Student: A phenylalanine sits among the hydrophobic side chains of a helical patch on our target, a leucine-rich repeat protein from Pithovirus LCPAC101. We have a 66-residue minibinder aimed at that patch.

Target: MDIADSQLDSNIVDDMFIEVCKNLDFDNLLNLQLLSKYNKYLIRKTKWSHTDVKLKNNTDINDKVIYLATNFNFMKYNLNGCYDITDESVEMLSNVHSSKLLECYRITDKSVKMLGNVHSLNLSGCDKITDEILKTLRDKGVIIDK

Starting binder: DKKKRINEAVKVTIDVVKEMGLNEESDSELIRLLLIYLAMAAVEMPDASDEELKQMGKDFVKERRQ

Here is the predicted structure of the unmutated complex.
Amino acid sequence: MDIADSQLDSNIVDDMFIEVCKNLDFDNLLNLQLLSKYNKYLIRKTKWSHTDVKLKNNTDINDKVIYLATNFNFMKYNLNGCYDITDESVEMLSNVHSSKLLECYRITDKSVKMLGNVHSLNLSGCDKITDEILKTLRDKGVIIDK
Amino acid sequence: DKKKRINEAVKVTIDVVKEMGLNEESDSELIRLLLIYLAMAAVEMPDASDEELKQMGKDFVKERRQ
């Protein structure tokens, strides 16, 4: 009877590491990925259903959102007050579970029309979004605060 | 609470990695084990200071680098 424990032990360590990471806030999770290439691989391939990606507005906000959406599988974005955010970055969030976009003044129907598969959106204070697009998204079952 | 202690253990883990000179390529599994160890220790020992956890982490690494 053979017991193949070396590969099982490695998978157990990976699973335990991911379970620890599920308890982490966003900043700590990003810091861990920098400690090794394999940690980076594990973190980037994992779907993070509960981690809240909360960002503050700055001149690089669009590049940061595009970077995160391209390299990770985060499902919850909080961009409230990110008034420099534009359609380019918001278009990247079509597959997330939820997005908070309170007072993101620059986004338009161009990006928001792509969010029909999102579960919930906060679009309060986004004055460039038309009632037509809001109706279209609500008809698809999107829960919208406006 | 438990999540707060685990987040504190991450900061201690990063310090141990830097201070012990762990290599991000060859020590990759050791770094994951260190985080798991310190996260458990932080939860099981809620009164342990960051300095105490850091020393536990350094001892953990020293034992396994032999």

Tutor: That is the target's F17, which the binder's second helix covers while its first helix runs past the target's N23, L24 and N28. Every structure and binding outcome here is a computed prediction, with no experimental measurement behind it. Each replacement is made in the binder and judged against the template, meaning the best design so far.

Student: What does E29D do, in the second helix?

Tutor: It is predicted to impair binding. E29 only grazes the target's S10 and V13, and the shorter aspartate keeps no steady contact. The binder's R32 also loses its hydrogen bond to the target's N39, so the cost may extend beyond the lost reach. The template stays.

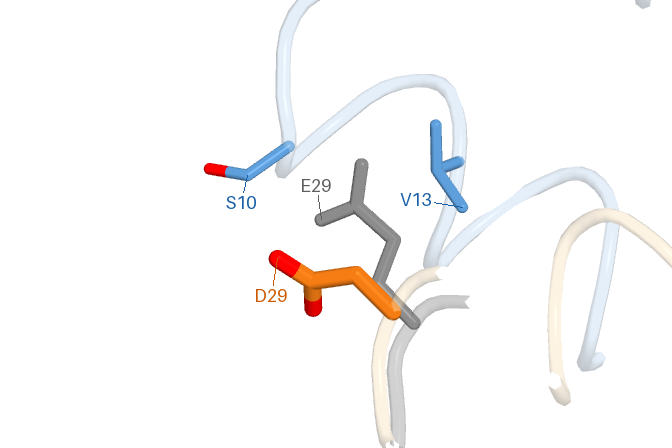
E29D beside the target's S10 and V13, with the old side chain gray, the new one orange and target residues blue. In every panel, a dashed line is a polar contact in that particular model; the text counts only contacts that most of the models share.

Student: And L33H, a turn further along?

Tutor: That design is a far poorer predicted binder. Histidine still touches the target's V13, as leucine does, but a polar ring probably suits this greasy neighbour less well. The binder's R32 again lets go of the target's N39. We keep leucine.

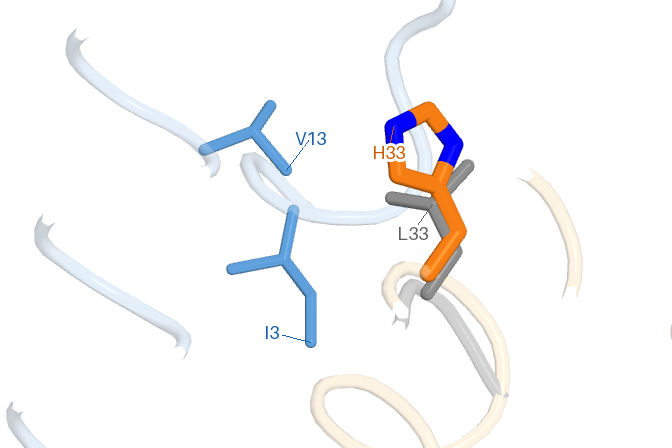
L33H with the target's I3 and V13.

Student: What about N7H, in the first helix?

Tutor: Predicted binding is much weaker. N7 hydrogen-bonds to the target's N28 and to the backbone of N23 and D25, while resting against L24. With histidine, the binder cannot be placed reliably. An amide can both donate and accept hydrogen bonds in a small space, which the bulkier ring presumably cannot reproduce here. N7 stays.

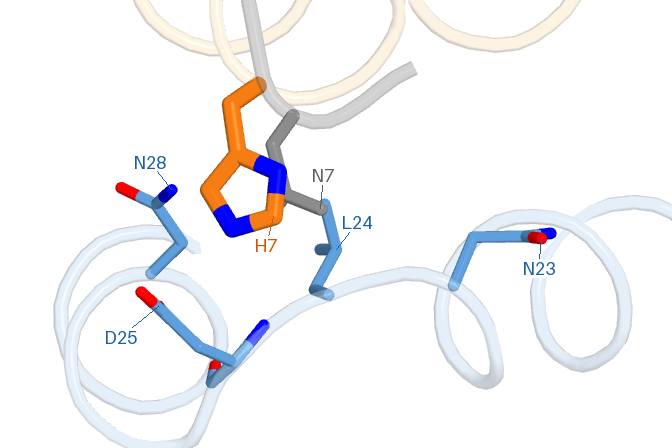
N7H with the target's N23, L24, D25 and N28.

Student: How does V10L fare?

Tutor: Predicted binding is about the same. Leucine meets the target's L24, N28 and L32 just as valine does, though the backbone of the binder's N7 loses its hydrogen bond to N28. There seems to be room for the extra carbon but no reward, so the template is unchanged.

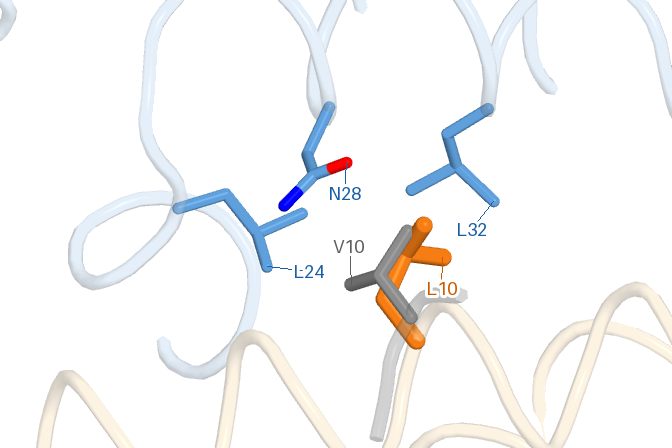
V10L with the target's L24, N28 and L32.

Student: And R32Y, back in the second helix?

Tutor: It is predicted to impair binding severely. Arginine forms a salt bridge with the target's D14, hydrogen-bonds to N39 and lies along F17 and Y38. Tyrosine keeps those aromatic neighbours, reaches V13 and L42, and even hydrogen-bonds to D14, but it gives up the charge pair and N39. Its new contacts apparently cannot make up for that, and arginine remains.

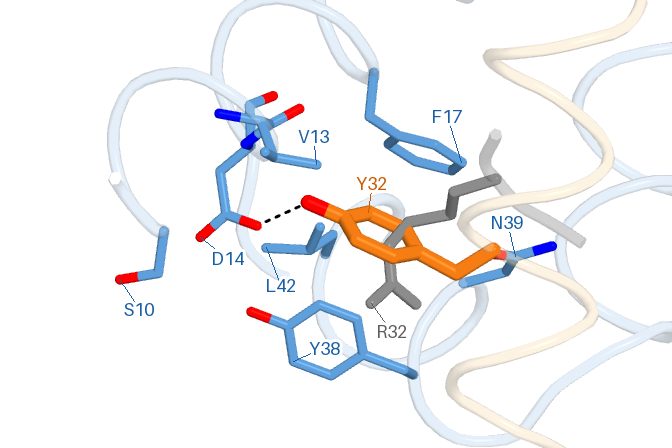
R32Y with the target's S10, V13, D14, F17, Y38, N39 and L42.

Student: What happens with E63K, in the third helix?

Tutor: The design is predicted to bind more tightly. Glutamate has no lasting contact, whereas lysine forms a salt bridge with the target's D5. A positive charge plausibly suits this acidic stretch near the target's N-terminus. The binder's R64 also gains a hydrogen bond to the backbone of the target's S6, and E29 settles against S10 and V13. This becomes the template.

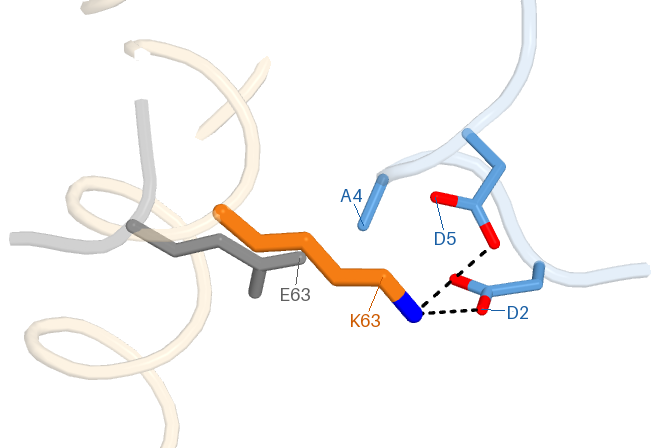
E63K with the target's D2, A4 and D5.

Student: How about E25A, L33M, L35D and F60L together?

Tutor: They make a poorer predicted binder. A25 gives up the salt bridge to the target's K37, and L60 loses the target's I3, while M33 keeps leucine's partners. D35 loses the target's V20 and brings a charge up against F17 and L32. That looks costly, but the blame cannot be assigned to one replacement. None is kept.

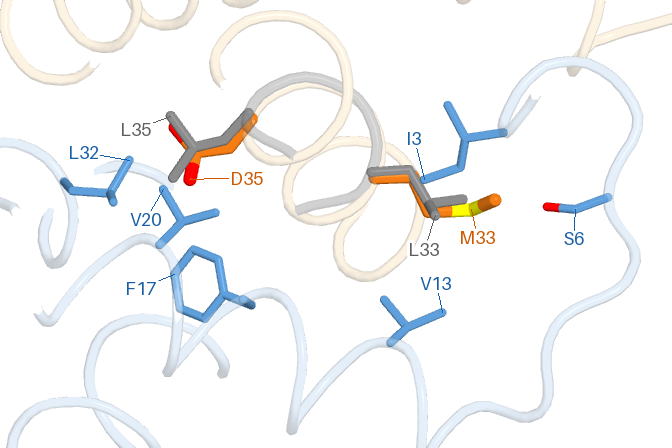
L35D and L33M with the target's I3, S6, V13, F17, V20 and L32.

Student: And E24L, E29D, I36L and K63E?

Tutor: Predicted binding falls sharply. No dependable arrangement of the complex emerges, so there are no new contacts to read. In the template, I36 sits against the target's I3, M16 and F17, and E24 touches S36. The set also undoes the helpful K63 and repeats E29D, which is unfavorable alone, so I36L need not be responsible. The template stands.

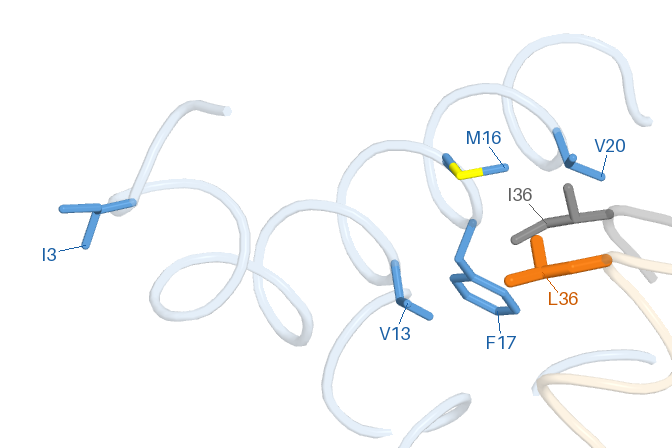
I36L with the target's I3, V13, M16, F17 and V20.

Student: What comes of I6T, E24I, E25L and S28H?

Tutor: This design is predicted to bind far more weakly. T6 adds the target's V20 and L24 to its contact with N23. However, I24 hardly reaches the target, L25 loses the salt bridge to K37, and H28 leans on S36 without serine's hydrogen bond. Losing polar links around the binder's loop may be the problem, and the set is dropped.

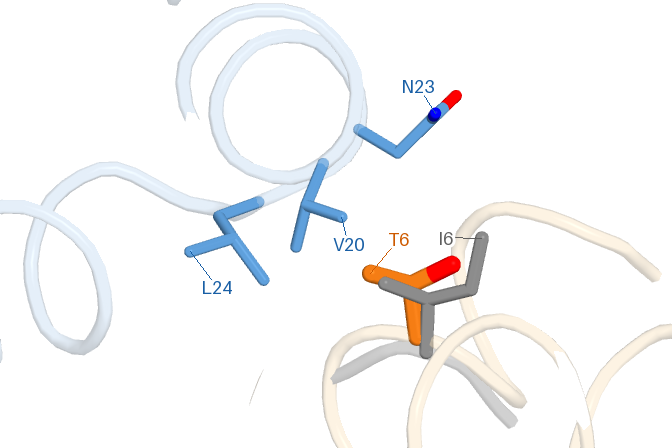
I6T with the target's V20, N23 and L24.

Student: What about I36Y, Y37R, A39M and R64N?

Tutor: They are predicted to impair binding greatly, and the binder's placement becomes uncertain. In the template, I36 lies against the target's I3, M16 and F17, Y37 against I3, and A39 against V20, while R64 hydrogen-bonds to the backbone of I3 and S6. Tyrosine and methionine may crowd the hydrophobic centre, though nothing separates that from the other changes. We keep the template.

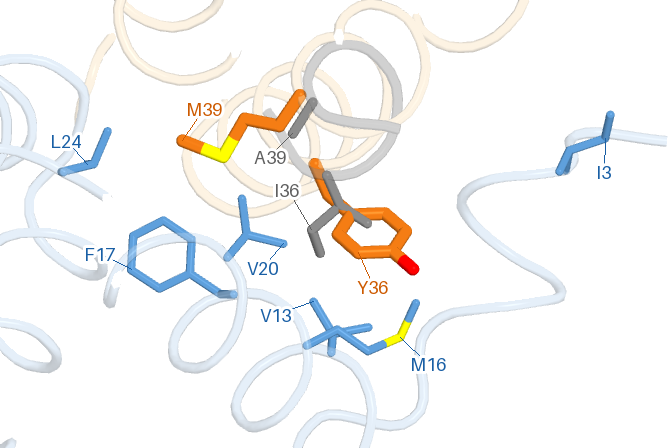
I36Y and A39M with the target's I3, V13, M16, F17, V20 and L24.

Student: And E25H, I31W, L33E and I36T?

Tutor: The result is a much poorer predicted binder, with no trustworthy model of the complex. L33 and I36 cover hydrophobic target residues, including V13 and F17, which glutamate and threonine probably suit badly. The set also removes the acid that pairs with the target's K37 and puts a large ring where I31 meets the target's L35. Nothing carries forward.

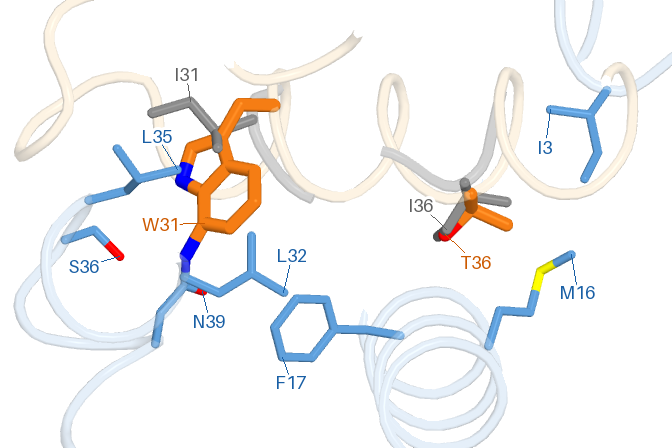
I36T and I31W with the target's I3, M16, F17, L32, L35, S36 and N39.

Student: How do V10A, M20L, S28D and A39S fare?

Tutor: Together they are predicted to improve binding. A10 keeps the target's L24 and N28 but loses L32, S39 still touches V20, and position 20 stays clear of the target. D28 trades a hydrogen bond to the target's S36 for contact with Y38. The binder's E24 gains a hydrogen bond between its backbone and that of the target's K37, and K11 reaches N28. The binder may sit slightly differently, but no single replacement can be credited. All four enter the template.

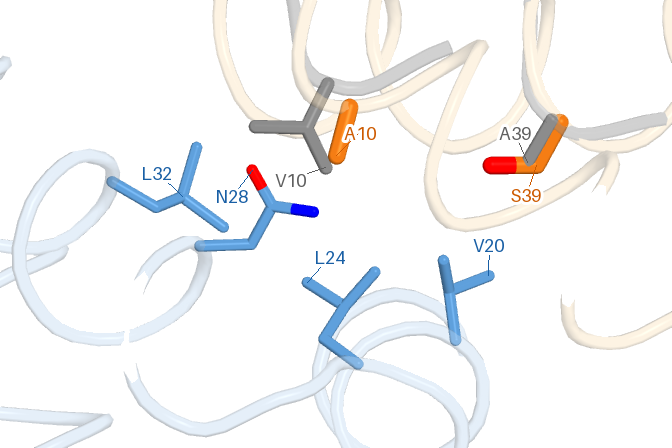
V10A and A39S with the target's V20, L24, N28 and L32.

Student: What do E24M, E25Q, D28Y and E29D do?

Tutor: Much weaker binding is predicted. M24 leaves the target's S36 and K37 for L32 and Q33, Q25 loses the salt bridge to K37, and D29 loses the hydrogen bond to S10. Y28 stays beside the target's Y38. Without its hold on K37 the loop seems to shift, and contacts along the first helix change too. The template is retained.

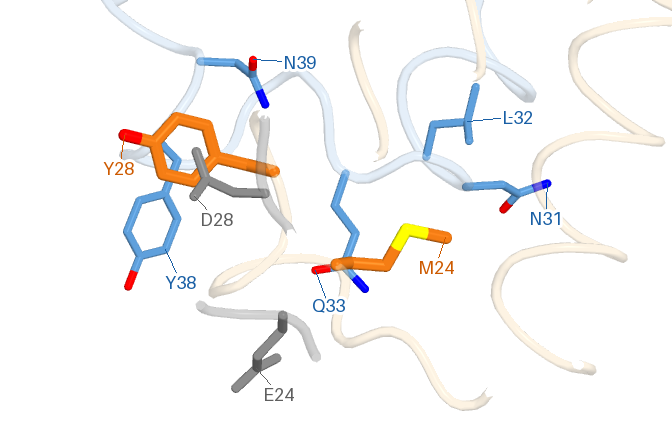
E24M and D28Y with the target's N31, L32, Q33, Y38 and N39, the old binder laid onto the new pose.

Student: And K2E, at the start of the first helix?

Tutor: It makes little difference to predicted binding. Neither side chain has a steady contact with the target, which probably explains why reversing the charge is tolerated. The binder's K63 loses a salt bridge to the target's D2 without evident cost. K2 stays.

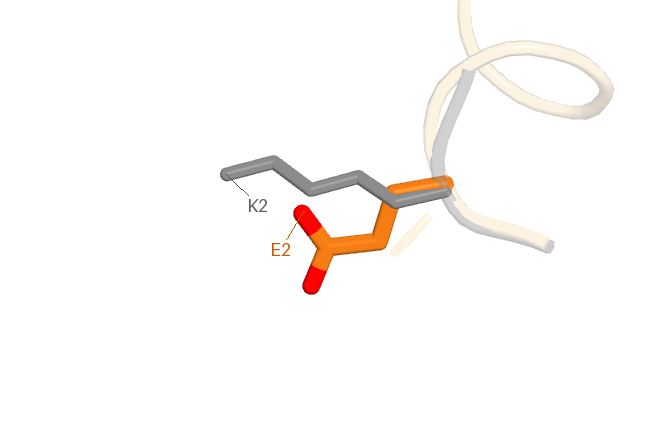
K2E, with no target residue close enough to be drawn.

Student: What about N7L, E24D, I31V and R32E?

Tutor: That is a far poorer predicted binder. L7 touches the target's N28 but loses asparagine's hydrogen bonds, and E32 puts a negative charge near the target's D14, where arginine makes a salt bridge. D24 loses its contacts, while V31 still meets the target's L35. The single replacements at 7 and 32 make those positions the likeliest causes. The set is discarded.

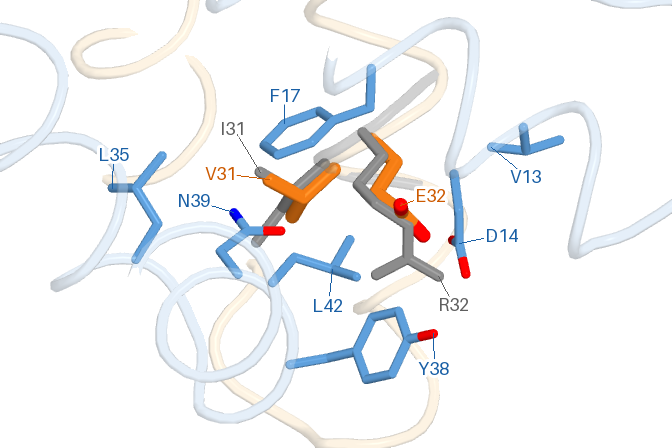
R32E and I31V with the target's V13, D14, F17, L35, Y38, N39 and L42.

Student: And M45N, in the loop after the second helix?

Tutor: Predicted binding is essentially unchanged. Neither residue makes steady contact with the target. The backbone hydrogen bond from the binder's E24 to the target's K37 disappears, which suggests it is not essential by itself. We keep methionine.

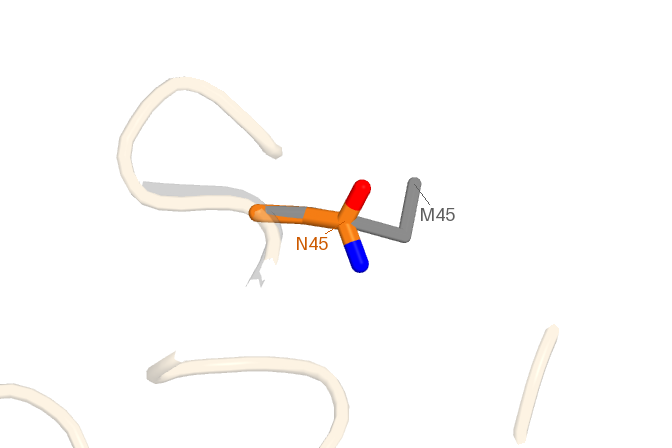
M45N, with no target residue near enough to be drawn.

Student: How about K11R, E24F, E29F and I31Y?

Tutor: The design is predicted to bind about as well as the template. F24 leaves the target's K37 and joins Y31 against the target's L35, F29 lies on S10 and V13 without glutamate's hydrogen bond, and R11 only brushes N28. The binder's E25 gains a hydrogen bond to the backbone of K37, while A10 loses its contacts. Gains and losses may cancel, and the template stays.

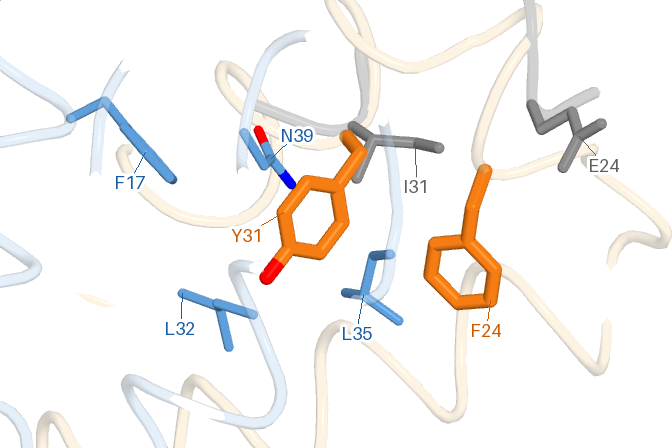
E24F and I31Y with the target's F17, L32, L35 and N39, the old binder laid onto the new pose.

Student: What does I6V do, in the first helix?

Tutor: It leaves predicted binding much as it is. Valine rests against the target's N23 just as isoleucine does, so the extra carbon seems dispensable. The template keeps I6.

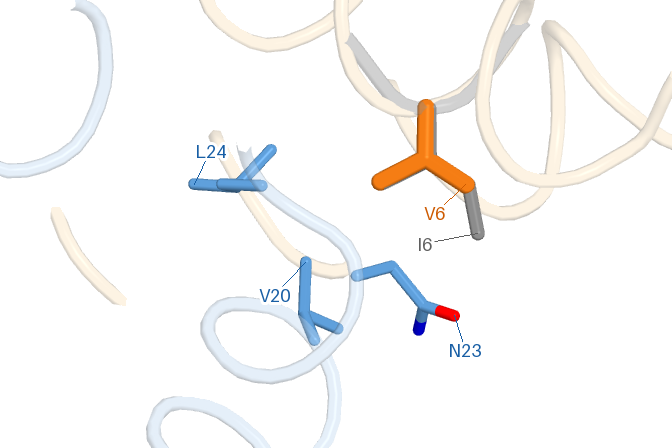
I6V with the target's V20, N23 and L24.

Student: And Y37W, in the second helix?

Tutor: Predicted binding is level with the template. Either ring lies against the target's I3, and although the binder's E29 regains contact with the target's V13, the larger ring brings no clear benefit. Y37 stays.

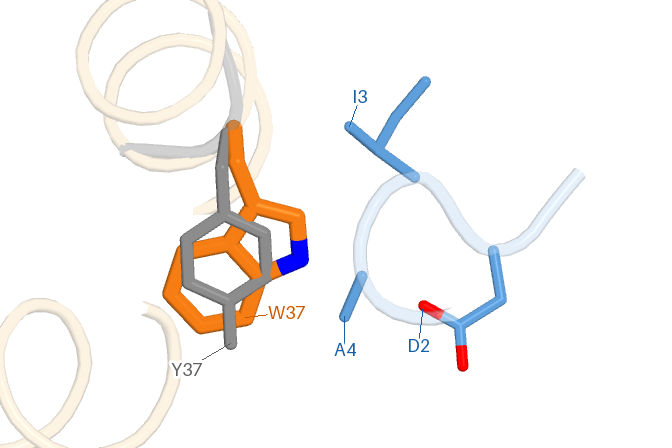
Y37W with the target's D2, I3 and A4.

Student: Which design is best overall?

Tutor: The one carrying E63K together with V10A, M20L, S28D and A39S. It is a better predicted binder than the starting design, and its interface is modelled with confidence.

Final binder: DKKKRINEAAKVTIDVVKELGLNEESDDELIRLLLIYLSMAAVEMPDASDEELKQMGKDFVKKRRQ

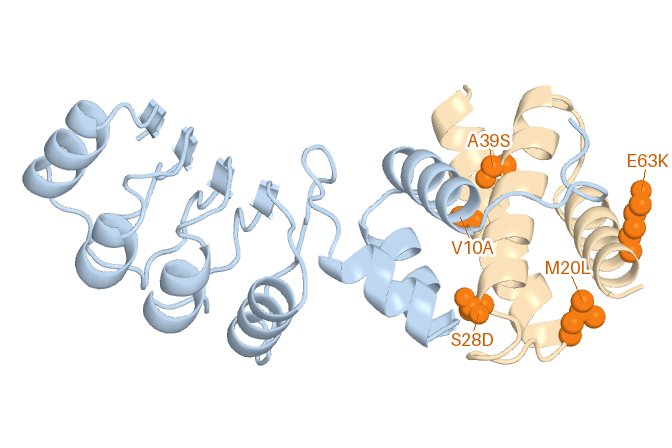
The whole final complex, with the target pale blue, the binder pale orange and side chains that differ from the start as orange spheres.

Student: So what does this target want from a binder?

Tutor: The predictions favor a hydrophobic centre with well-placed polar residues around it. Single replacements give the clearest evidence: asparagine at binder position 7 for the target's N28 and nearby backbone, arginine at 32 for D14 and N39, leucine at 33 against V13, and lysine at 63 beside D5. Grouped replacements suggest, less firmly, keeping the binder's L35 and I36 over the target's F17, a small residue at 39 against V20, and glutamate at 25 for K37.

Binder positions 2, 6, 10, 37 and 45 tolerate the single replacements tried, and aromatic rings at 24, 29 and 31 are tolerated in one combination. The predictions argue against shortening E29 to aspartate, putting polar or charged groups at 33, 35 or 36, and placing acids opposite the target's D5 or D14. Above all, they favor preserving the hydrogen bonds of the binder's N7 and the salt bridge of its R32.